# Fitting a minibinder to a DUF7041 protein

A tryptophan stands out at the binding site of this target, a DUF7041 domain-containing protein from Araneoidea. Its broad ring sits on a helix, where side chains from a 74-residue minibinder gather around it.

Target sequence: MTDTKPASELEAGAITIKIPPIWTDKPEIWFFQVEAQFNISRITSEETKFNYLVSQLEPRFLENVWDIIKDPENTAKYSTAKERLLLTFQENENVRIKRLLT

Starting binder: SALMYAVLVVLRQLAKFVIKKMAQGESPDEVLKQGEQMVEKGLGGFSPNAAKEVKKILKQFVKNAVKAQNELLQ

Backbone model:
């Protein structure tokens, strides 16, 4: 096993997803980058995507999806959380724009 | 609340831990055992009930990672 990282981050078919902090003013672009990393690494399942999402989001954003995290019945947690976060960030952006216009 | 924020911090750490250890080839049982120790250390003295709930979520993270590894086998 090697600790050298440039190309070897993808060596075992496992990935090290390097995802920047979420951009709350442009969350769609952030998710596009996240999903590009999933595609490169051939990650397709809701379950794997959700584990990675939880591992990368700051706790303050995890609070927005806490009900999804703890729901044992939801089989589409990544999609549910993505939709929730996009809506939440759109609401925050609308508030920020309104503040700037006033 | 402070308790909820601590829970979310521990959950994020657990997700990172599970992803890393499963990718390193550790057995699901060992990852679960070590993750439960992390929950006890982070939350056990704070709230035994919160620790119990977070352990349930940890089990789901590990189950998800096992399912994902089975799907990635080619």
């Amino acid at each position: 096993m090697t600790d050298t990282k440039p190309a070897s981050e993808l060596e075992a078919g496992a990935i090290t997803i390097k995802i920047p902090p979420i951009w709350t003013d442009k969350p769609e672009i952030w998710f596009f980058q996240v999903e590009a990393q999933f595609n490169i690494s051939r990650i397709t399942s809701e379950e794997t995507k959700f584990n990675y999402l939880v591992s990368q989001l700051e706790p303050r954003f995890l609070e927005n999806v806490w009900d999804i995290i703890k729901d044992p019945e939801n089989t589409a947690k990544y999609s549910t959380a993505k939709e929730r976060l996009l809506l939440t960030f759109q609401e925050n952006e609308n508030v920020r724009i309104k503040r700037l216009l006033t | 609340s402070a308790l909820m924020y601590a829970v979310l911090v521990v959950l994020r750490q657990l997700a990172k831990f599970v992803i890393k250890k499963m990718a390193q080839g550790e057995s699901p049982d060992e990852v679960l055992k070590q993750g439960e120790q992390m929950v006890e250390k982070g939350l056990g003295g704070f709230s035994p009930n919160a620790a119990k709930e977070v352990k349930k979520i940890l089990k789901q993270f590990v189950k998800n990672a096992v399912k994902a590894q089975n799907e990635l086998l080619q």

The binder's helix 1 runs from that tryptophan, W66, past target P59 and S55 to Y52, while helix 3 reaches from W66 to target E47. Each mutant is built on the best design so far, called the baseline, and compared with it. All structures and changes in binding here come from computation, not experiment.

## The P59 patch and the E47 edge

Problem: Binder L8, on helix 1, nestles against target P59, L62 and E63, while N64, on helix 3, touches target E47. What does L8->Y/N64->K do?

Solution: Predicted binding is far weaker, and no reliable pose emerges. Tyrosine may be too bulky for the leucine's place, though the lysine could also be responsible.

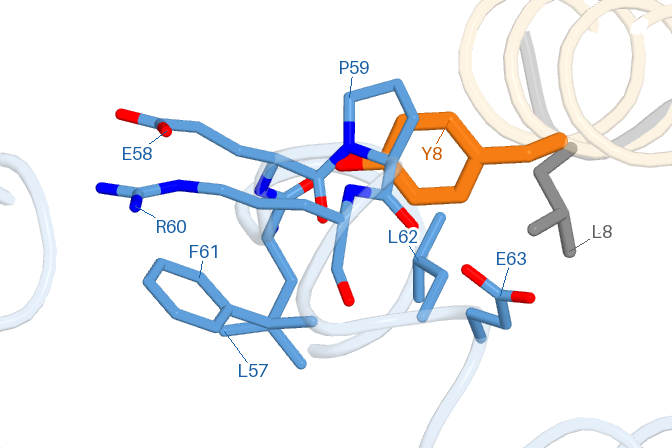
L8->Y laid onto the baseline pose, with the old side chain gray, the new one orange and target residues, including P59, L62 and E63, blue. Throughout, dashed lines are the polar contacts of just the one model drawn; the text counts only contacts that most of the models share.

Problem: Binder Q24 makes no lasting target contact, and A68 only grazes target S45 and T48. How does Q24->E/A68->S fare?

Solution: The predicted effect is positive, and both mutations enter the baseline. S68 hydrogen-bonds to target S45 and T48, while E24 stays off the interface. A small hydroxyl plausibly suits this polar edge, although the serine is not tested alone.

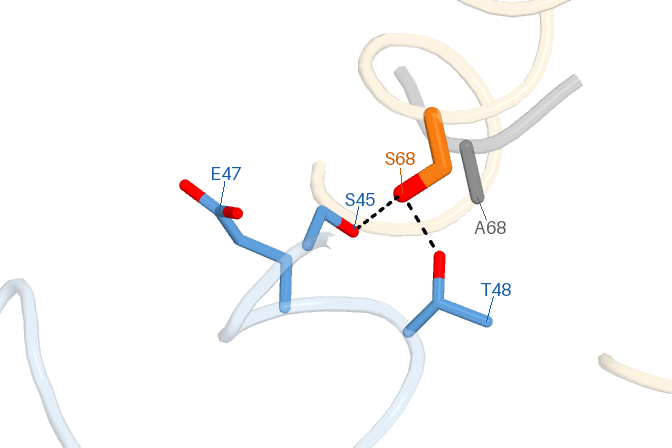
A68->S beside target S45, E47 and T48.

Problem: Binder L8 occupies the target's P59 patch, K16 hydrogen-bonds to the backbone of target S55, and F61 rests on target N51 and V54. What follows from L8->F/K16->R/F61->W?

Solution: This mutant is less likely to bind, by the model. F8 adds target W66 and R16 keeps the backbone bond, but W61 loses target N51. The pose shifts, breaking binder K67's salt bridge to target E47 and S68's bond to target S45. The larger rings may push the helices out of position.

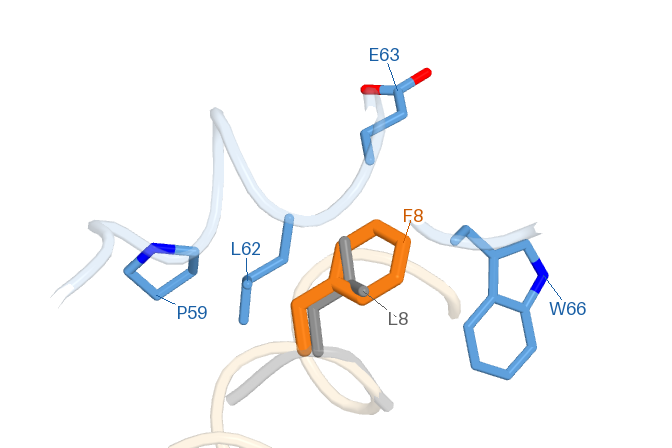
L8->F among target P59, L62, E63 and W66.

## Along helix 3

Problem: Binder I57 lies against target W66, I69 and K70, N64 meets target E47, and Q69 has no regular partner. What happens with I57->V/N64->D/Q69->E?

Solution: The predicted effect is strongly negative, with no dependable placement of the binder. Aspartate may repel target E47, and valine offers W66 less nonpolar surface.

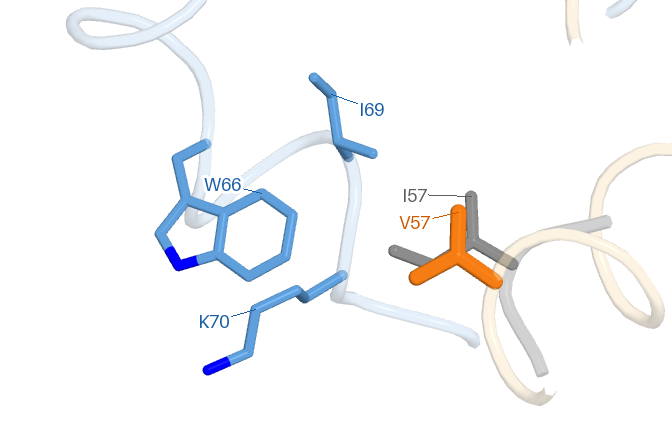
I57->V next to target W66, I69 and K70.

Problem: Binder K16 bonds to target S55, F61 covers target N51 and V54, and S68 bonds to target S45 and T48. Where does K16->S/F61->N/S68->Q lead?

Solution: Modelled binding is much weaker, and the complex is uncertain. Serine probably cannot match lysine's reach, asparagine gives up the aromatic surface, and glutamine may crowd the polar edge.

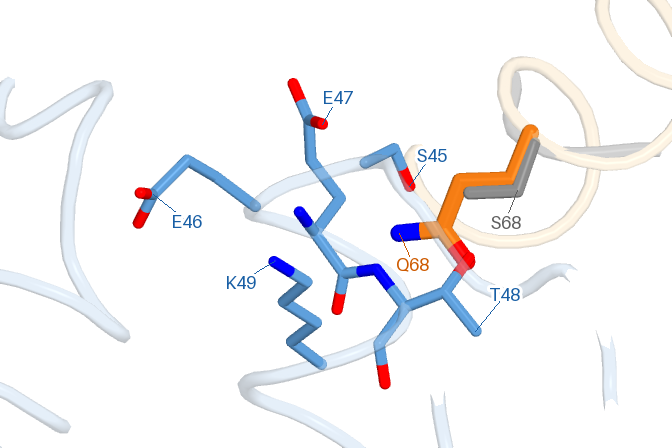
S68->Q laid onto the baseline pose near target S45, E47 and T48.

## Helix 1 and its neighbours on helix 3

Problem: Binder L11 touches target W66, I19 sits against target I15, N51 and Y52, and K67 forms a salt bridge with target E47. What comes of L11->M/I19->V/K67->E?

Solution: The model finds binding far less likely and settles on no clear pose. Reversing the charge beside target E47 is a plausible cause, perhaps compounded by the shorter valine.

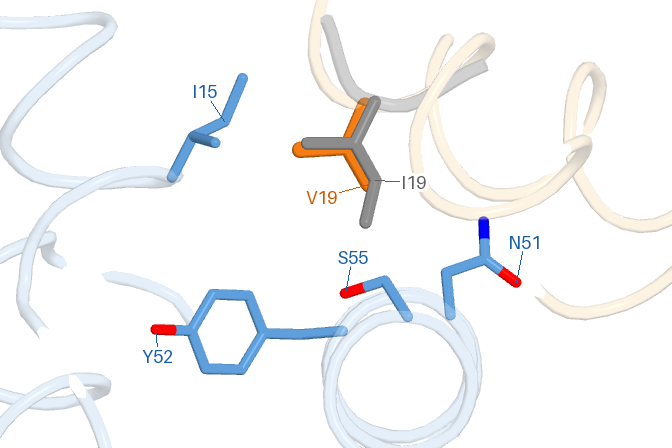
I19->V with target I15, N51, Y52 and S55.

Problem: Binder L8 sits on the target's P59 patch, F61 meets target N51 and V54, and L72 skims target R42. How does L8->F/F61->Y/L72->R compare?

Solution: Predicted binding weakens sharply, leaving no trustworthy structure. The new arginine may repel target R42, while the other mutations add bulk where space may be limited.

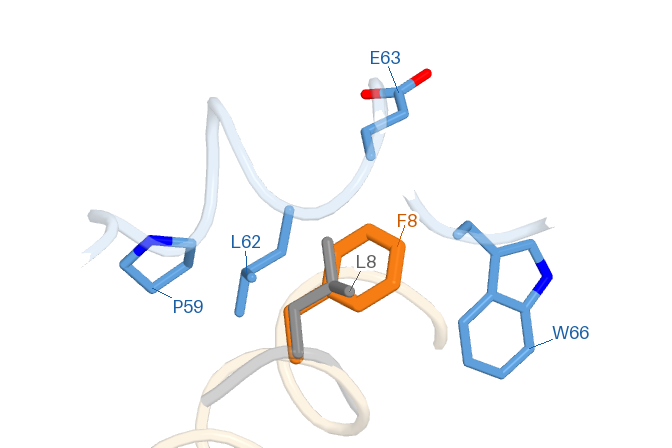
L8->F facing target P59, L62, E63 and W66.

Problem: Early in helix 1, binder M4 leans on target W66, and V9 on target P59. What is the effect of M4->V/V9->F?

Solution: It is strongly negative in the prediction, and the binder's position is unresolved. Valine is shorter than methionine and less suited to a helix, and phenylalanine may crowd the proline.

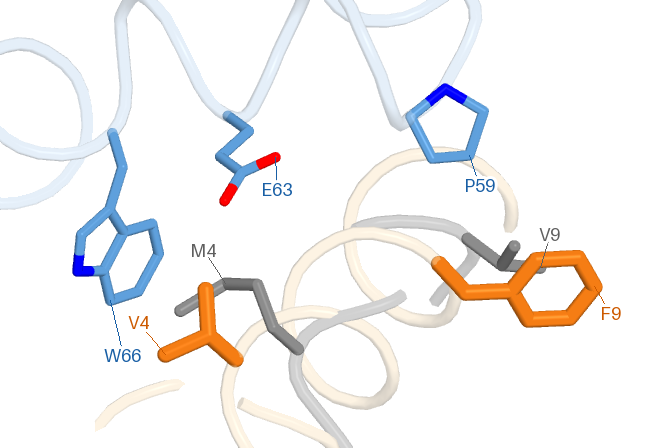
M4->V/V9->F near target P59, E63 and W66.

Problem: Binder E53 has no consistent target contact, I57 meets target W66, I69 and K70, and K67 pairs with target E47. What does E53->D/I57->L/K67->L bring?

Solution: Binding is expected to be far weaker, and no convincing pose appears. Leucine at 67 cannot form a salt bridge, and leucine's different branching at 57 may fit the tryptophan poorly.

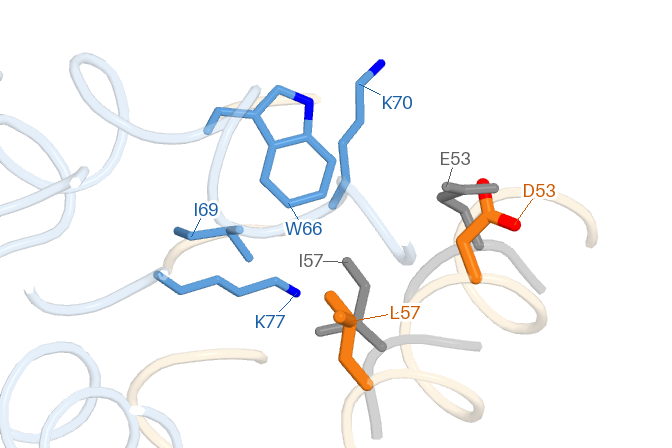
E53->D/I57->L with target W66, I69, K70 and K77.

Problem: Binder R12 hydrogen-bonds to the target backbone at S55 and L57. Binder I19 touches target I15, N51 and Y52, and I57 adjoins target W66. How does R12->A/I19->K/I57->L turn out?

Solution: By the model, this mutant is much less likely to bind, and its placement is unclear. Alanine cannot replace arginine's hydrogen bonds, and lysine brings a charge to a packing position. Either could contribute, as could the leucine.

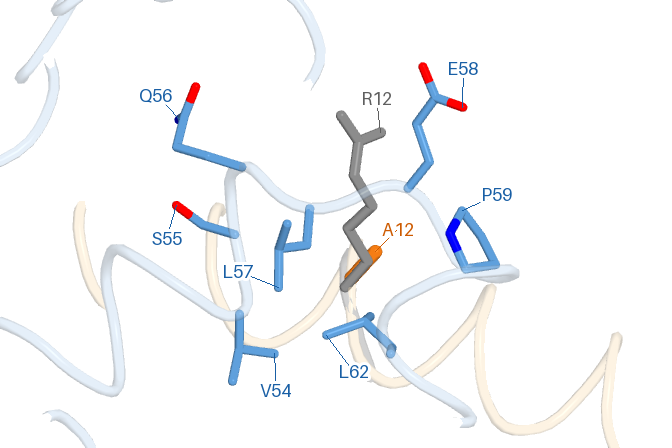
R12->A laid onto the baseline pose beside target S55, L57 and P59.

## Around W66 and V54

Problem: Binder V7 touches target W66, while N49 and V62, on helix 3, have no stable target contacts. What happens with V7->T/N49->D/V62->L?

Solution: Predicted binding is far stronger, and all three mutations join the baseline. T7 still touches W66, and binder D49 and L62 remain off the interface. Binder L8 gains W66, and L11 trades it for target V54 and I69, while R12 and I57 lose some packing. The helices may settle differently, but the contacts neither explain so large a gain nor single out one mutation.

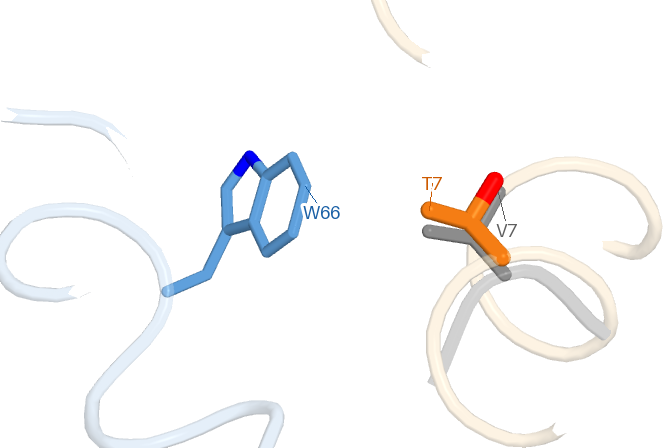
V7->T against target W66.

Problem: Binder L8 now contacts target P59, L62, E63 and W66, and L11 contacts target V54 and I69. What does L8->F/L11->F change?

Solution: The predicted effect is large and negative. Both rings keep the leucines' partners and F11 adds target L62, but binder F61 loses target V54. Extra bulk on helix 1 may displace helix 3.

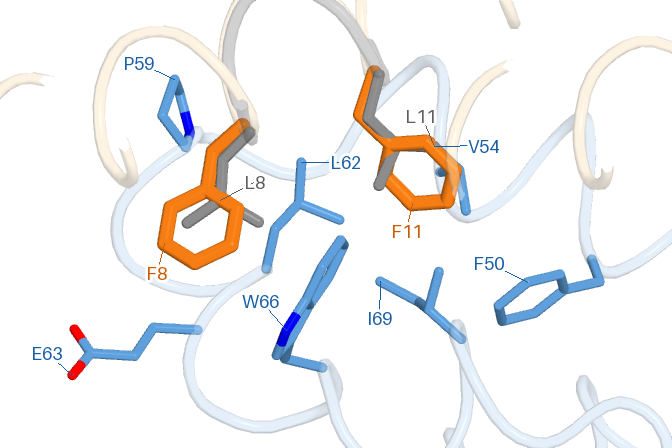
L8->F/L11->F among target V54, P59, L62, W66 and I69.

Problem: Binder L11 lies on target V54 and I69, and F61 now lies on target F50 and V54. How does L11->M/F61->W fare?

Solution: Modelled binding is weaker. M11 keeps the same partners, while W61 leaves F50 and V54 to hydrogen-bond with target N51. Some contacts form elsewhere, but binder I57 loses target W66. The new bond may not repay the lost nonpolar packing.

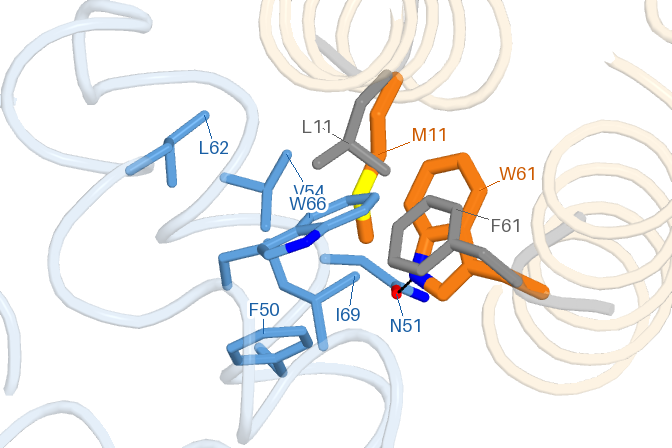
L11->M/F61->W with target F50, N51, V54 and I69.

Problem: Binder L8 spans the target's P59 patch and W66, and A65 just brushes target N51. What results from L8->M/A65->G?

Solution: Binding becomes far less likely in the model, with no credible pose. Glycine may destabilize helix 3, so the flexible methionine cannot be judged separately.

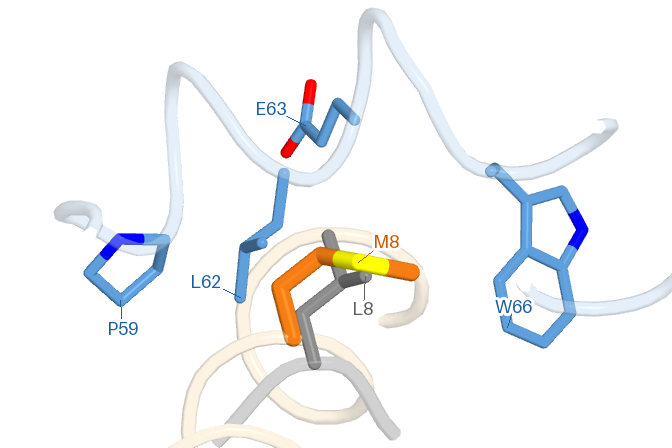
L8->M beside target P59, L62, E63 and W66.

## The ends of the interface

Problem: Binder A23 lightly touches target A14, and I57 rests on target W66 and K70. Where does A23->F/I57->Y lead?

Solution: Predicted binding is much weaker. F23 reaches target I15, and Y57 leaves its old partners to bond with the backbone of target I69. Despite other small gains, binder L8 loses target P59 and F61 loses target V54, suggesting that the new rings disturb the central fit.

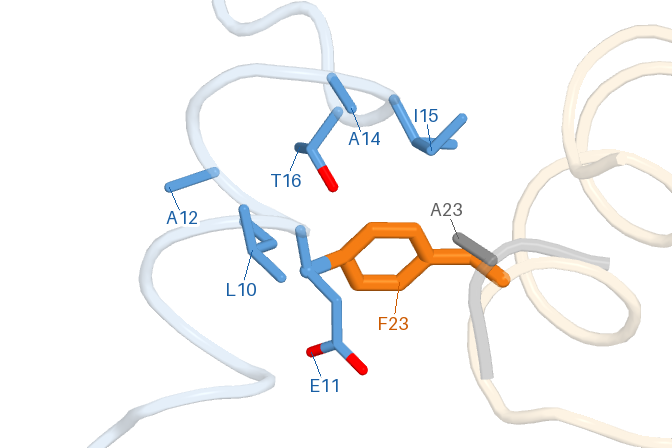
A23->F near target A14 and I15.

Problem: Binder M4 contacts target W66, and at the opposite end L72 contacts target I43. What does M4->F/L72->A do?

Solution: Predicted binding is essentially unchanged, so the baseline stays. F4 keeps W66 and adds target E63, while A72 only grazes target T48. Binder L11 regains W66, and Q69 bonds to target N51. Gains and losses may cancel, or both may be small.

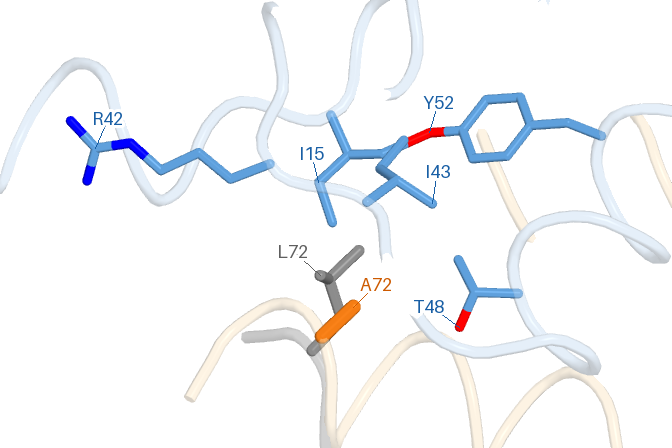
L72->A with target R42, I43 and T48.

## The whole interface

The best design carries V7->T/Q24->E/N49->D/V62->L/A68->S, and its predicted binding is far stronger than that of the start.

Final binder: SALMYATLVVLRQLAKFVIKKMAEGESPDEVLKQGEQMVEKGLGGFSPDAAKEVKKILKQFLKNAVKSQNELLQ

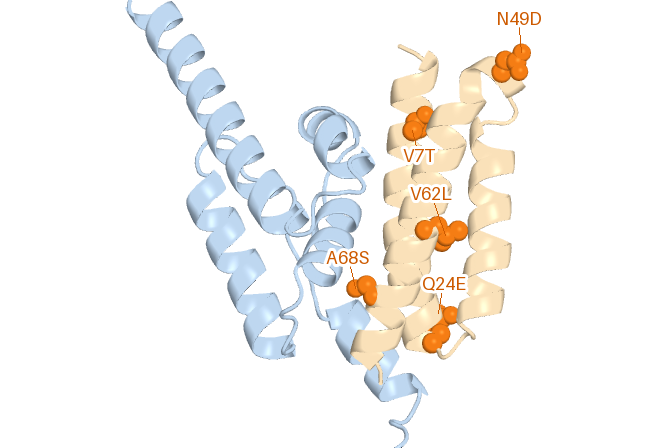
The final complex, with the target pale blue, the binder pale orange and side chains that differ from the start as orange spheres.

The predictions favor a nonpolar centre of moderate bulk. Binder M4, T7, L8 and I57 surround target W66, while L11, A15 and F61 cover target V54. Leucine at 8 and 11, isoleucine at 57 and phenylalanine at 61 look worth keeping: every mutant replacing them fares worse, although always with other mutations present. Binder Y5 and I19 extend the packing to target P59 and Y52.

Around that centre, the model favors long, basic side chains at binder positions 12 and 16 to reach the target backbone, and a small polar one at 68, which ends up against target E47. Positions 4 and 72 show some tolerance, and residues off the interface may matter too. The predictions argue against larger rings in the centre, acidic residues facing target E47 and glycine within helix 3.